# Reviewing a minibinder against an Aureimonas XRE-family regulator

The site on this target, an Aureimonas transcriptional regulator with an XRE-family helix-turn-helix domain, mixes aromatic and aliphatic side chains with charged and polar ones. A binder has to cover the greasy surface without stranding polar groups that would otherwise bond to water.

Target sequence: MTQPDPTDVHVGRIIRARRMAKGLTLGQLAHGIGVSHQQVHEYEKGANRVSASTLYRMAGVLGITPDAFFHDLSTPMPPPAPPVESRPG

Starting binder, 65 residues: SVPEMPAALSDAEFEEFRGFVDRLRRGAEDGSAPSLRQFPRSSLMVLYEEFSALLREAERIRRAQ

Predicted starting complex, target first:
């Protein structure tokens, strides 16, 4: 088991925090940047490295600058919003 | 191949991006970017190489407009 890269873990934590603050589901972010839902999940856990081009696209979807992925969070983690997940049964 | 870029950046957005790339360079070279000191210099070097390539492509696209 390879330990995840601390930089990738940090970036993933920021992705998740910003996505949740924006009220986006994993699927909505995934569609916005052109990757699978599972890839976004892995990015948020720091399991896969996010390329600079993908971070740039994420920043656009999230309404932030790419710089934000490399700063400490200045706002509290928002409470979990009710997911608008597309799981029709 | 042309990098996937969002719609053209405003002048202010572009200057912020340039500033970020400069901080990556300084952090990687000598650790003189305090907001980035939590990251290993090897990580900052990789990020600098990748983001500087994006910055050059953004400049090229803006110049062609």
């Amino acid at each position: 088991m390879t330990q995840p890269d601390p930089t990738d873990v940090h970036v993933g934590r920021i992705i998740r925090a910003r996505r949740m603050a924006k009220g986006l589901t994993l699927g909505q972010l995934a569609h916005g940047i052109g990757v699978s839902h599972q890839q976004v999940h892995e990015y948020e856990k720091g399991a896969n490295r996010v390329s600079a081009s993908t971070l740039y696209r994420m920043a656009g979807v999230l309404g932030i600058t790419p710089d934000a992925f490399f700063h400490d969070l200045s706002t509290p983690m928002p409470p979990p919003a009710p997911p608008v997940e597309s799981r029709p049964g | 191949s042309v990098p996937e870029m969002p719609a053209a950046l405003s002048d202010a957005e572009f200057e912020e991006f340039r500033g970020f790339v400069d901080r990556l360079r300084r952090g990687a070279e000598d650790g003189s970017a305090p907001s980035l000191r939590q990251f290993p210099r090897s990580s900052l070097m990789v990020l600098y190489e990748e983001f500087s390539a994006l910055l050059r492509e953004a400049e090229r696209i803006r110049r062609a407009q």

Every structure and effect described here is computed by prediction, and none is measured. Each mutant is built on the current lead, initially the starting binder, and compared with it.

## L47→Y

Binder L47, in helix 3, rests against target F70. The mutation to tyrosine seems to help predicted binding greatly, and this mutant becomes the current lead.

Y47 keeps target F70, reaches T7, A52 and L55, and hydrogen bonds to the V50 backbone. The ring probably fills space that leucine leaves open, while its hydroxyl satisfies a polar backbone group.

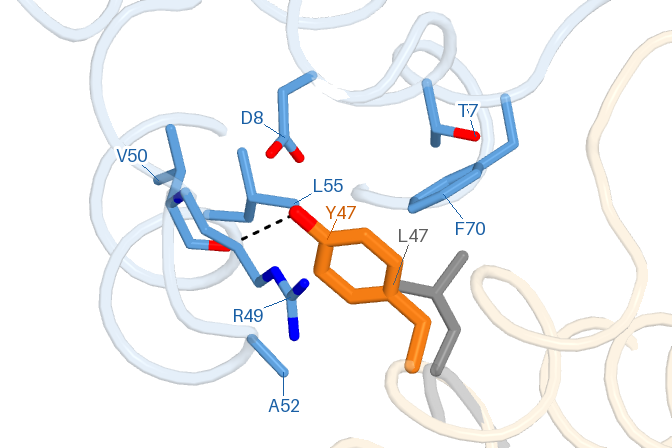
L47→Y beside target T7, D8, R49, V50, A52, L55 and F70, with the old side chain gray, the new one orange and target residues blue. These views use one predicted model apiece and draw its polar contacts as dashes; only those that persist from model to model count as bonds in the text.

## S35→K

Binder S35 lies in the loop between helices 2 and 3 and grazes target F70. The lysine mutant is predicted to bind less tightly than the current lead and is set aside.

K35 is just as peripheral. Binder L54 gains contact with target Y56, and binder Y47 trades its hydrogen bond to the target V50 backbone for one to D8. The cost may be indirect, since the local contacts do not explain it.

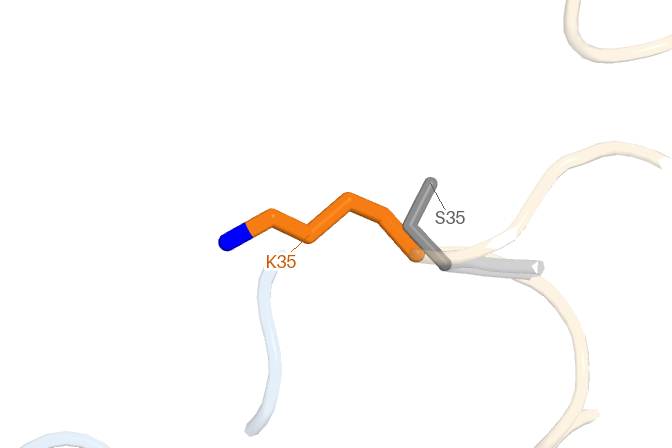
S35→K, with no target residue close enough to be drawn.

## L24→V

Binder L24, in helix 2, has no steady contact with the target. The computed consequence of changing it to valine is weakened binding, so leucine stays.

V24 makes no steady contact either, leaving the loss unexplained at the interface. Valine is shorter and less comfortable in a helix, so it may support the binder's own fold less well.

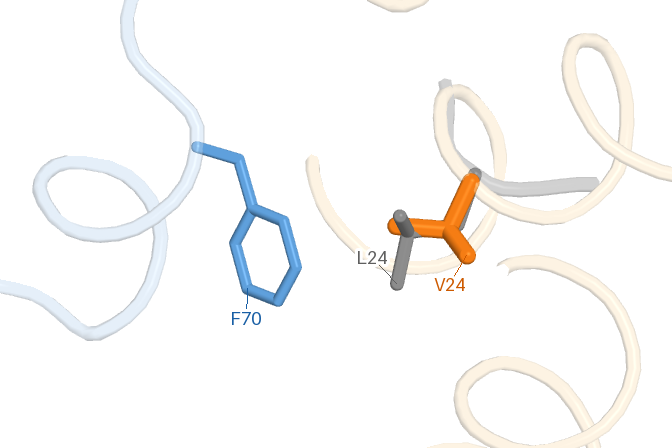
L24→V, shown with target F70.

## F17→W

Binder F17, also in helix 2, lies against target Y56. Per the model, tryptophan here probably lowers affinity sharply, and the mutation is dropped.

W17 touches both Y56 and P66 of the target, and binder L36 picks up target F70, so the mutant loses despite added contacts. One possibility is that the bulkier indole disturbs the fit of the surrounding surfaces.

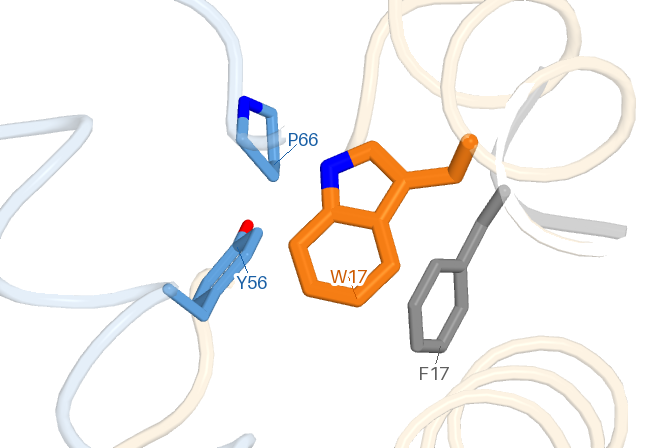
F17→W beside target Y56 and P66.

## R23→F and Q38→Y

Binder R23, in helix 2, forms a salt bridge with target D67, while loop residue Q38 brushes target H10 and D72. Should the binder carry both aromatic replacements, its affinity is expected to fall steeply. Neither is kept.

F23 only skims target D67, F70 and H71, and Y38 finds no steady partner. Binder L24 gains target F70, and the Y47 hydrogen bond moves from target V50 to D8. Losing the charge pair is a plausible cause, though R23→F is never tested alone.

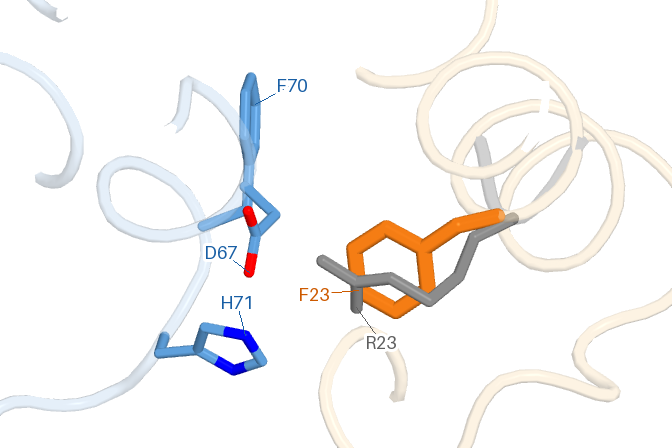
R23→F near target D67, F70 and H71, with the old binder laid onto the new pose.

## Y47→V

Binder Y47 contacts target T7, A52, L55 and F70 and bonds to the V50 backbone. In the prediction, the valine mutant seems to bind far less strongly than the current lead, which keeps its tyrosine.

V47 retains only target F70, as the original leucine does. Both aliphatic side chains lack the ring's reach and its hydroxyl, which probably explains why both trail tyrosine.

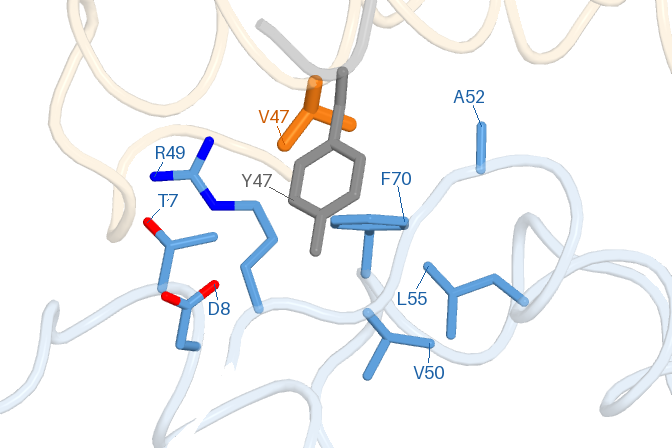
Y47→V among target T7, D8, R49, V50, A52, L55 and F70.

## V46→I and E50→R

In binder helix 3, V46 lightly touches target R49, and E50 sits against target A52 and hydrogen bonds to its backbone. Together, the mutations seem to hurt predicted binding badly and are discarded.

I46 has no steady contact, and R50 merely grazes target R49, S51 and A52. Binder Y47 again switches its hydrogen bond from target V50 to D8, while binder L36 gains target F70. Arginine cannot replace glutamate as a hydrogen bond acceptor and may be repelled by target R49, but isoleucine could share the blame.

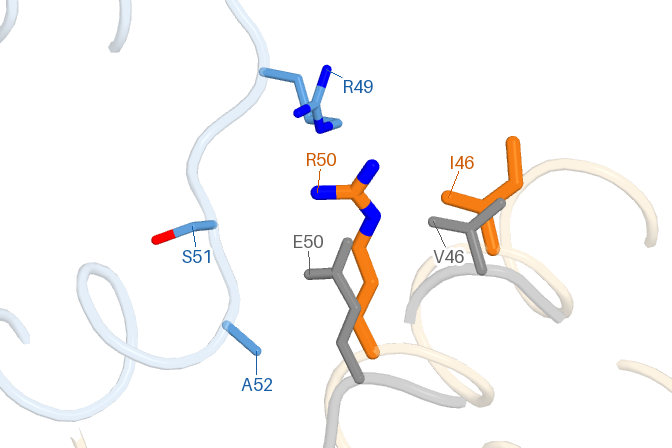
E50→R and V46→I beside target R49, S51 and A52.

## E4→F and S35→T

Binder E4, in helix 1, makes glancing contact with target R57, as loop residue S35 does with target F70. The modelled complex of this double mutant is less tight, so the current lead stands.

F4 settles against target Y56, R57 and G60, while T35 stays at the fringe of F70. The contacts do not account for the loss, and it cannot be assigned to either mutation.

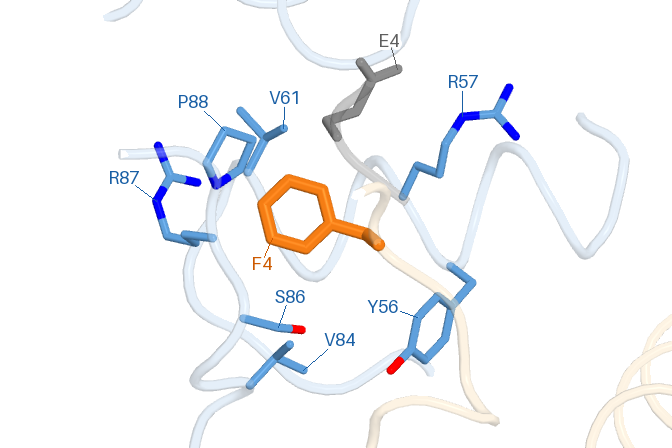
E4→F with target Y56, R57, V61, V84, S86, R87 and P88, the old binder laid onto the new pose.

## Q38→D and L54→I

Binder Q38 skims target H10 and D72, and L54, in helix 3, covers target A52 and S53. The predicted consequence of the pair is weakened binding, and neither goes forward.

D38 has no steady contact, whereas I54 keeps leucine's partners and adds target Y56. An acid near target D72 could be unfavorable, as could a β-branched residue in the helix. This mutant does not separate the two.

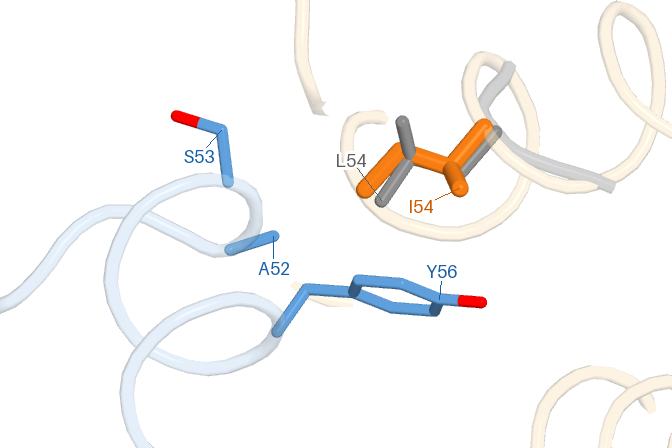
L54→I beside target A52, S53 and Y56, with the old binder laid onto the new pose.

## V2→E and L54→W

Binder V2, in helix 1, leans on target G34 and R57, and binder L54 on target A52 and S53. Per the model, these mutations together probably lower affinity a great deal, so both are dropped.

E2 loses steady contact, and W54 adds target Y56, which binder L9 and E13 now also engage. Meanwhile binder Y47 loses target L55 and its bond to V50, and binder F51 loses target P66. Tryptophan may wedge helix 3 out of place, although removing the valine could matter too.

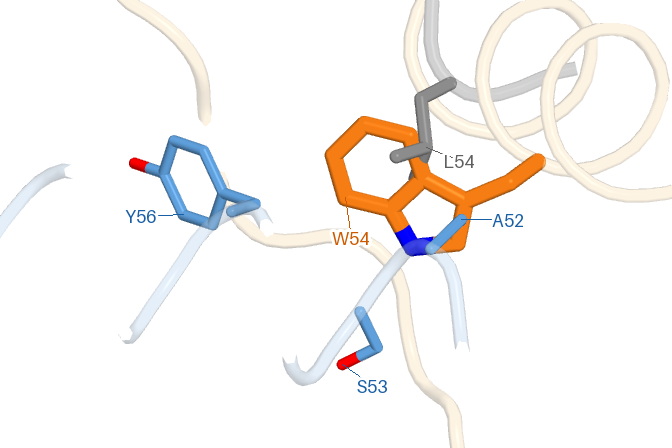
L54→W beside target A52, S53 and Y56.

## F39→T and P40→S

In the binder loop before helix 3, F39 nestles among target T7, H10 and F70, and P40 brushes target D5 and T7. Should the binder carry both mutations, its predicted affinity will fall sharply. The loop stays as it is.

T39 only grazes target P6, and S40 target T7, though binder L24 gains target F70. The lost aromatic packing is a likely cause, and removing proline may also loosen the loop.

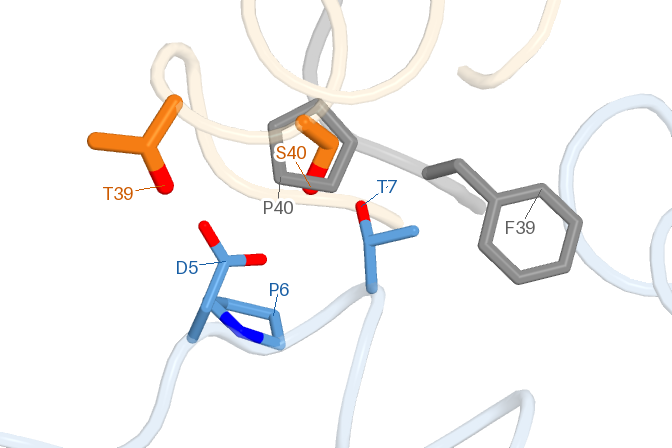
F39→T and P40→S near target D5, P6 and T7, with the old binder laid onto the new pose.

## M5→Q and V46→T

In the current lead, M5 in helix 1 has no steady target contact, and V46 just reaches target R49. It seems from the prediction that the double mutant binds more strongly, and it becomes the current lead.

Q5 lightly touches target Y56, T46 remains marginal at target R49, and binder F17 gains target P66. Polar side chains may suit these edge positions, but such small contact changes explain little, and neither mutation can be credited alone.

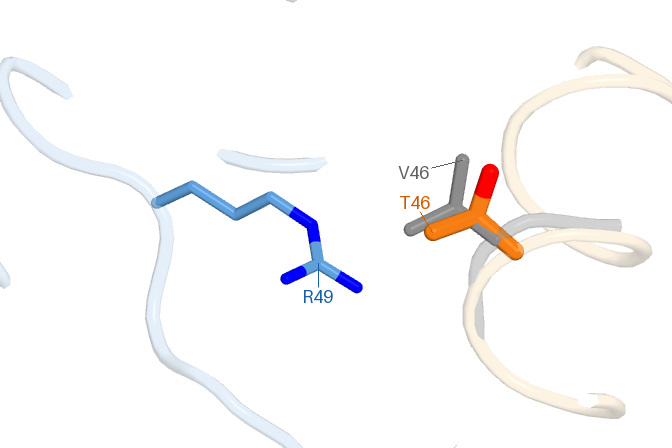
V46→T beside target R49.

## E16→Q and Y47→L

Binder E16, in helix 2, skims target T65. Binder Y47 now lies against target R49, A52, L55 and F70, still bonded to the V50 backbone. This pair of mutations seems to hurt computed binding severely and is rejected.

Q16 touches the target as faintly as glutamate does. L47 keeps only target F70, and binder S43 loses its hydrogen bond to target T7. Given the earlier single mutations at position 47, the missing tyrosine is probably the main cause.

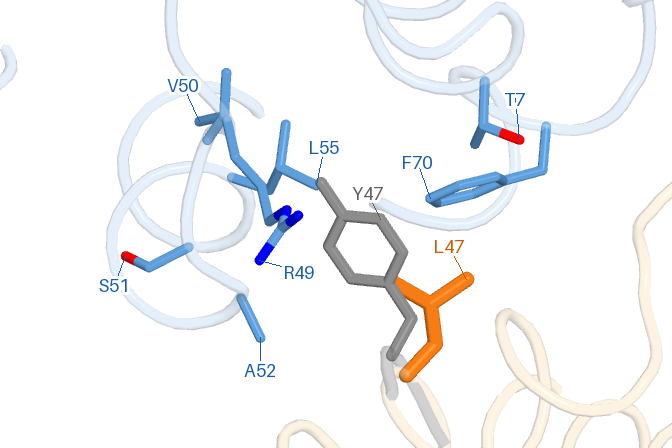
Y47→L among target T7, R49, V50, S51, A52, L55 and F70.

## Q38→K

Binder Q38 is in loose contact with target H10, H71 and D72. The lysine mutant is predicted to bind about as tightly as the current lead, which keeps glutamine.

K38 forms a salt bridge with target D72. At the rim of an interface, such a pair may only repay the cost of shedding water and ordering a flexible side chain.

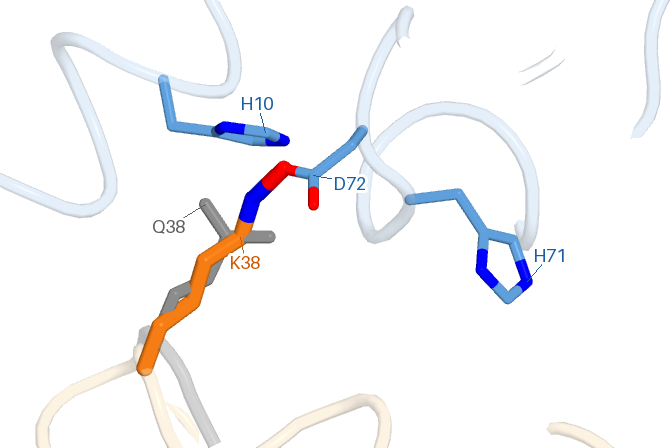
Q38→K beside target H10, H71 and D72.

## P6→I

Binder P6, in helix 1, rests on target Y56. Per the model, isoleucine here probably boosts affinity, and this mutant becomes the current lead.

I6 keeps that contact, and binder V2 gains packing against target S53, Y56 and R57, although binder F51 loses target F70. Replacing the rigid proline may let helix 1 settle more closely onto the target.

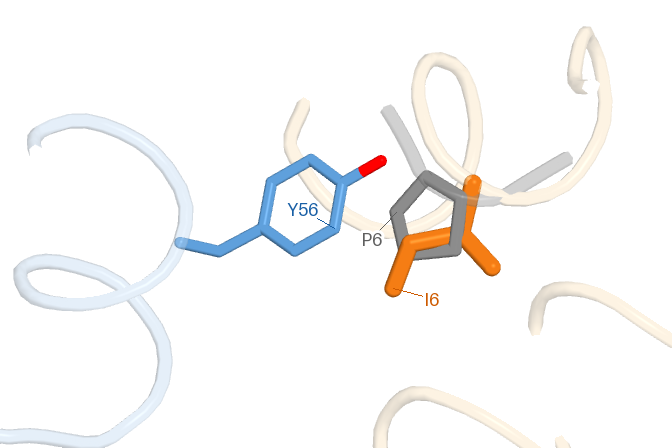
P6→I beside target Y56.

## I6→M

The new binder I6 lies against target Y56. Should the binder carry methionine instead, its affinity is expected to hold roughly steady, so isoleucine stays.

M6 also contacts target Y56, and binder L54 gains target S53. Two differently shaped side chains fare alike, suggesting that a hydrophobic residue free of proline's constraints matters more than exact shape.

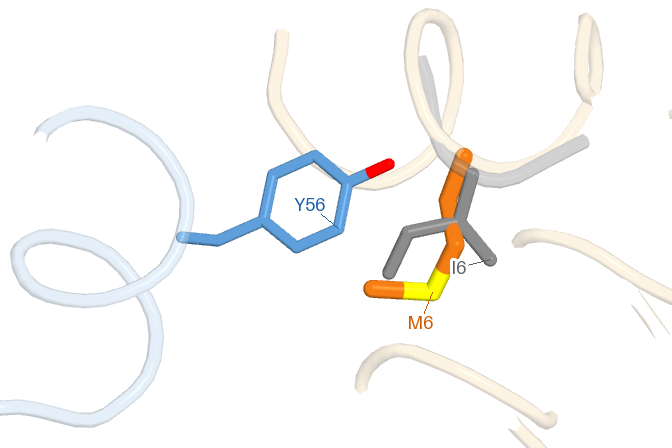
I6→M beside target Y56.

## The binder with M5→Q, P6→I, V46→T and L47→Y

The best design overall carries these four mutations. It is predicted to bind far better than the starting binder, with a confidently modelled interface.

Final sequence: SVPEQIAALSDAEFEEFRGFVDRLRRGAEDGSAPSLRQFPRSSLMTYYEEFSALLREAERIRRAQ

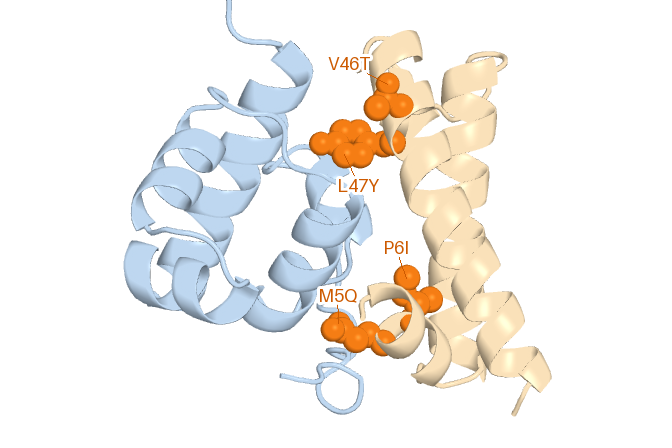
The whole final complex, with the target pale blue, the binder pale orange and side chains that differ from the start as orange spheres.

## What this target wants from a binder

Above all, the predictions favor tyrosine at binder position 47, spanning target R49, V50, A52, L55 and F70 and bonding to the V50 backbone. Other binder aromatics extend the interface: F51 on target A52, L55 and P66, F39 on T7, H10 and F70, F20 on P66, D67 and F70, and F17 on Y56 and P66. F20 and F51 are never mutated, so their importance rests on contacts alone. Moderate hydrophobic side chains complete the cover, with binder V2 and I6 (or M6) at target Y56, and binder L54 at target A52.

The favored designs also pair their polar groups: binder R23 with target D67, binder E50 with target R49 and the A52 backbone, and binder S43 with target T7. Binder Q5 and T46 are supported only as a pair.

On the binder, the predictions argue against leucine or valine at 47, tryptophan at 17, valine at 24 and lysine at 35. Double mutants suggest, less firmly, leaving V2, R23, F39, E50 and L54 alone. Avoid adding bulk or charge merely to gain a contact, since new contacts here often bring no predicted gain in binding.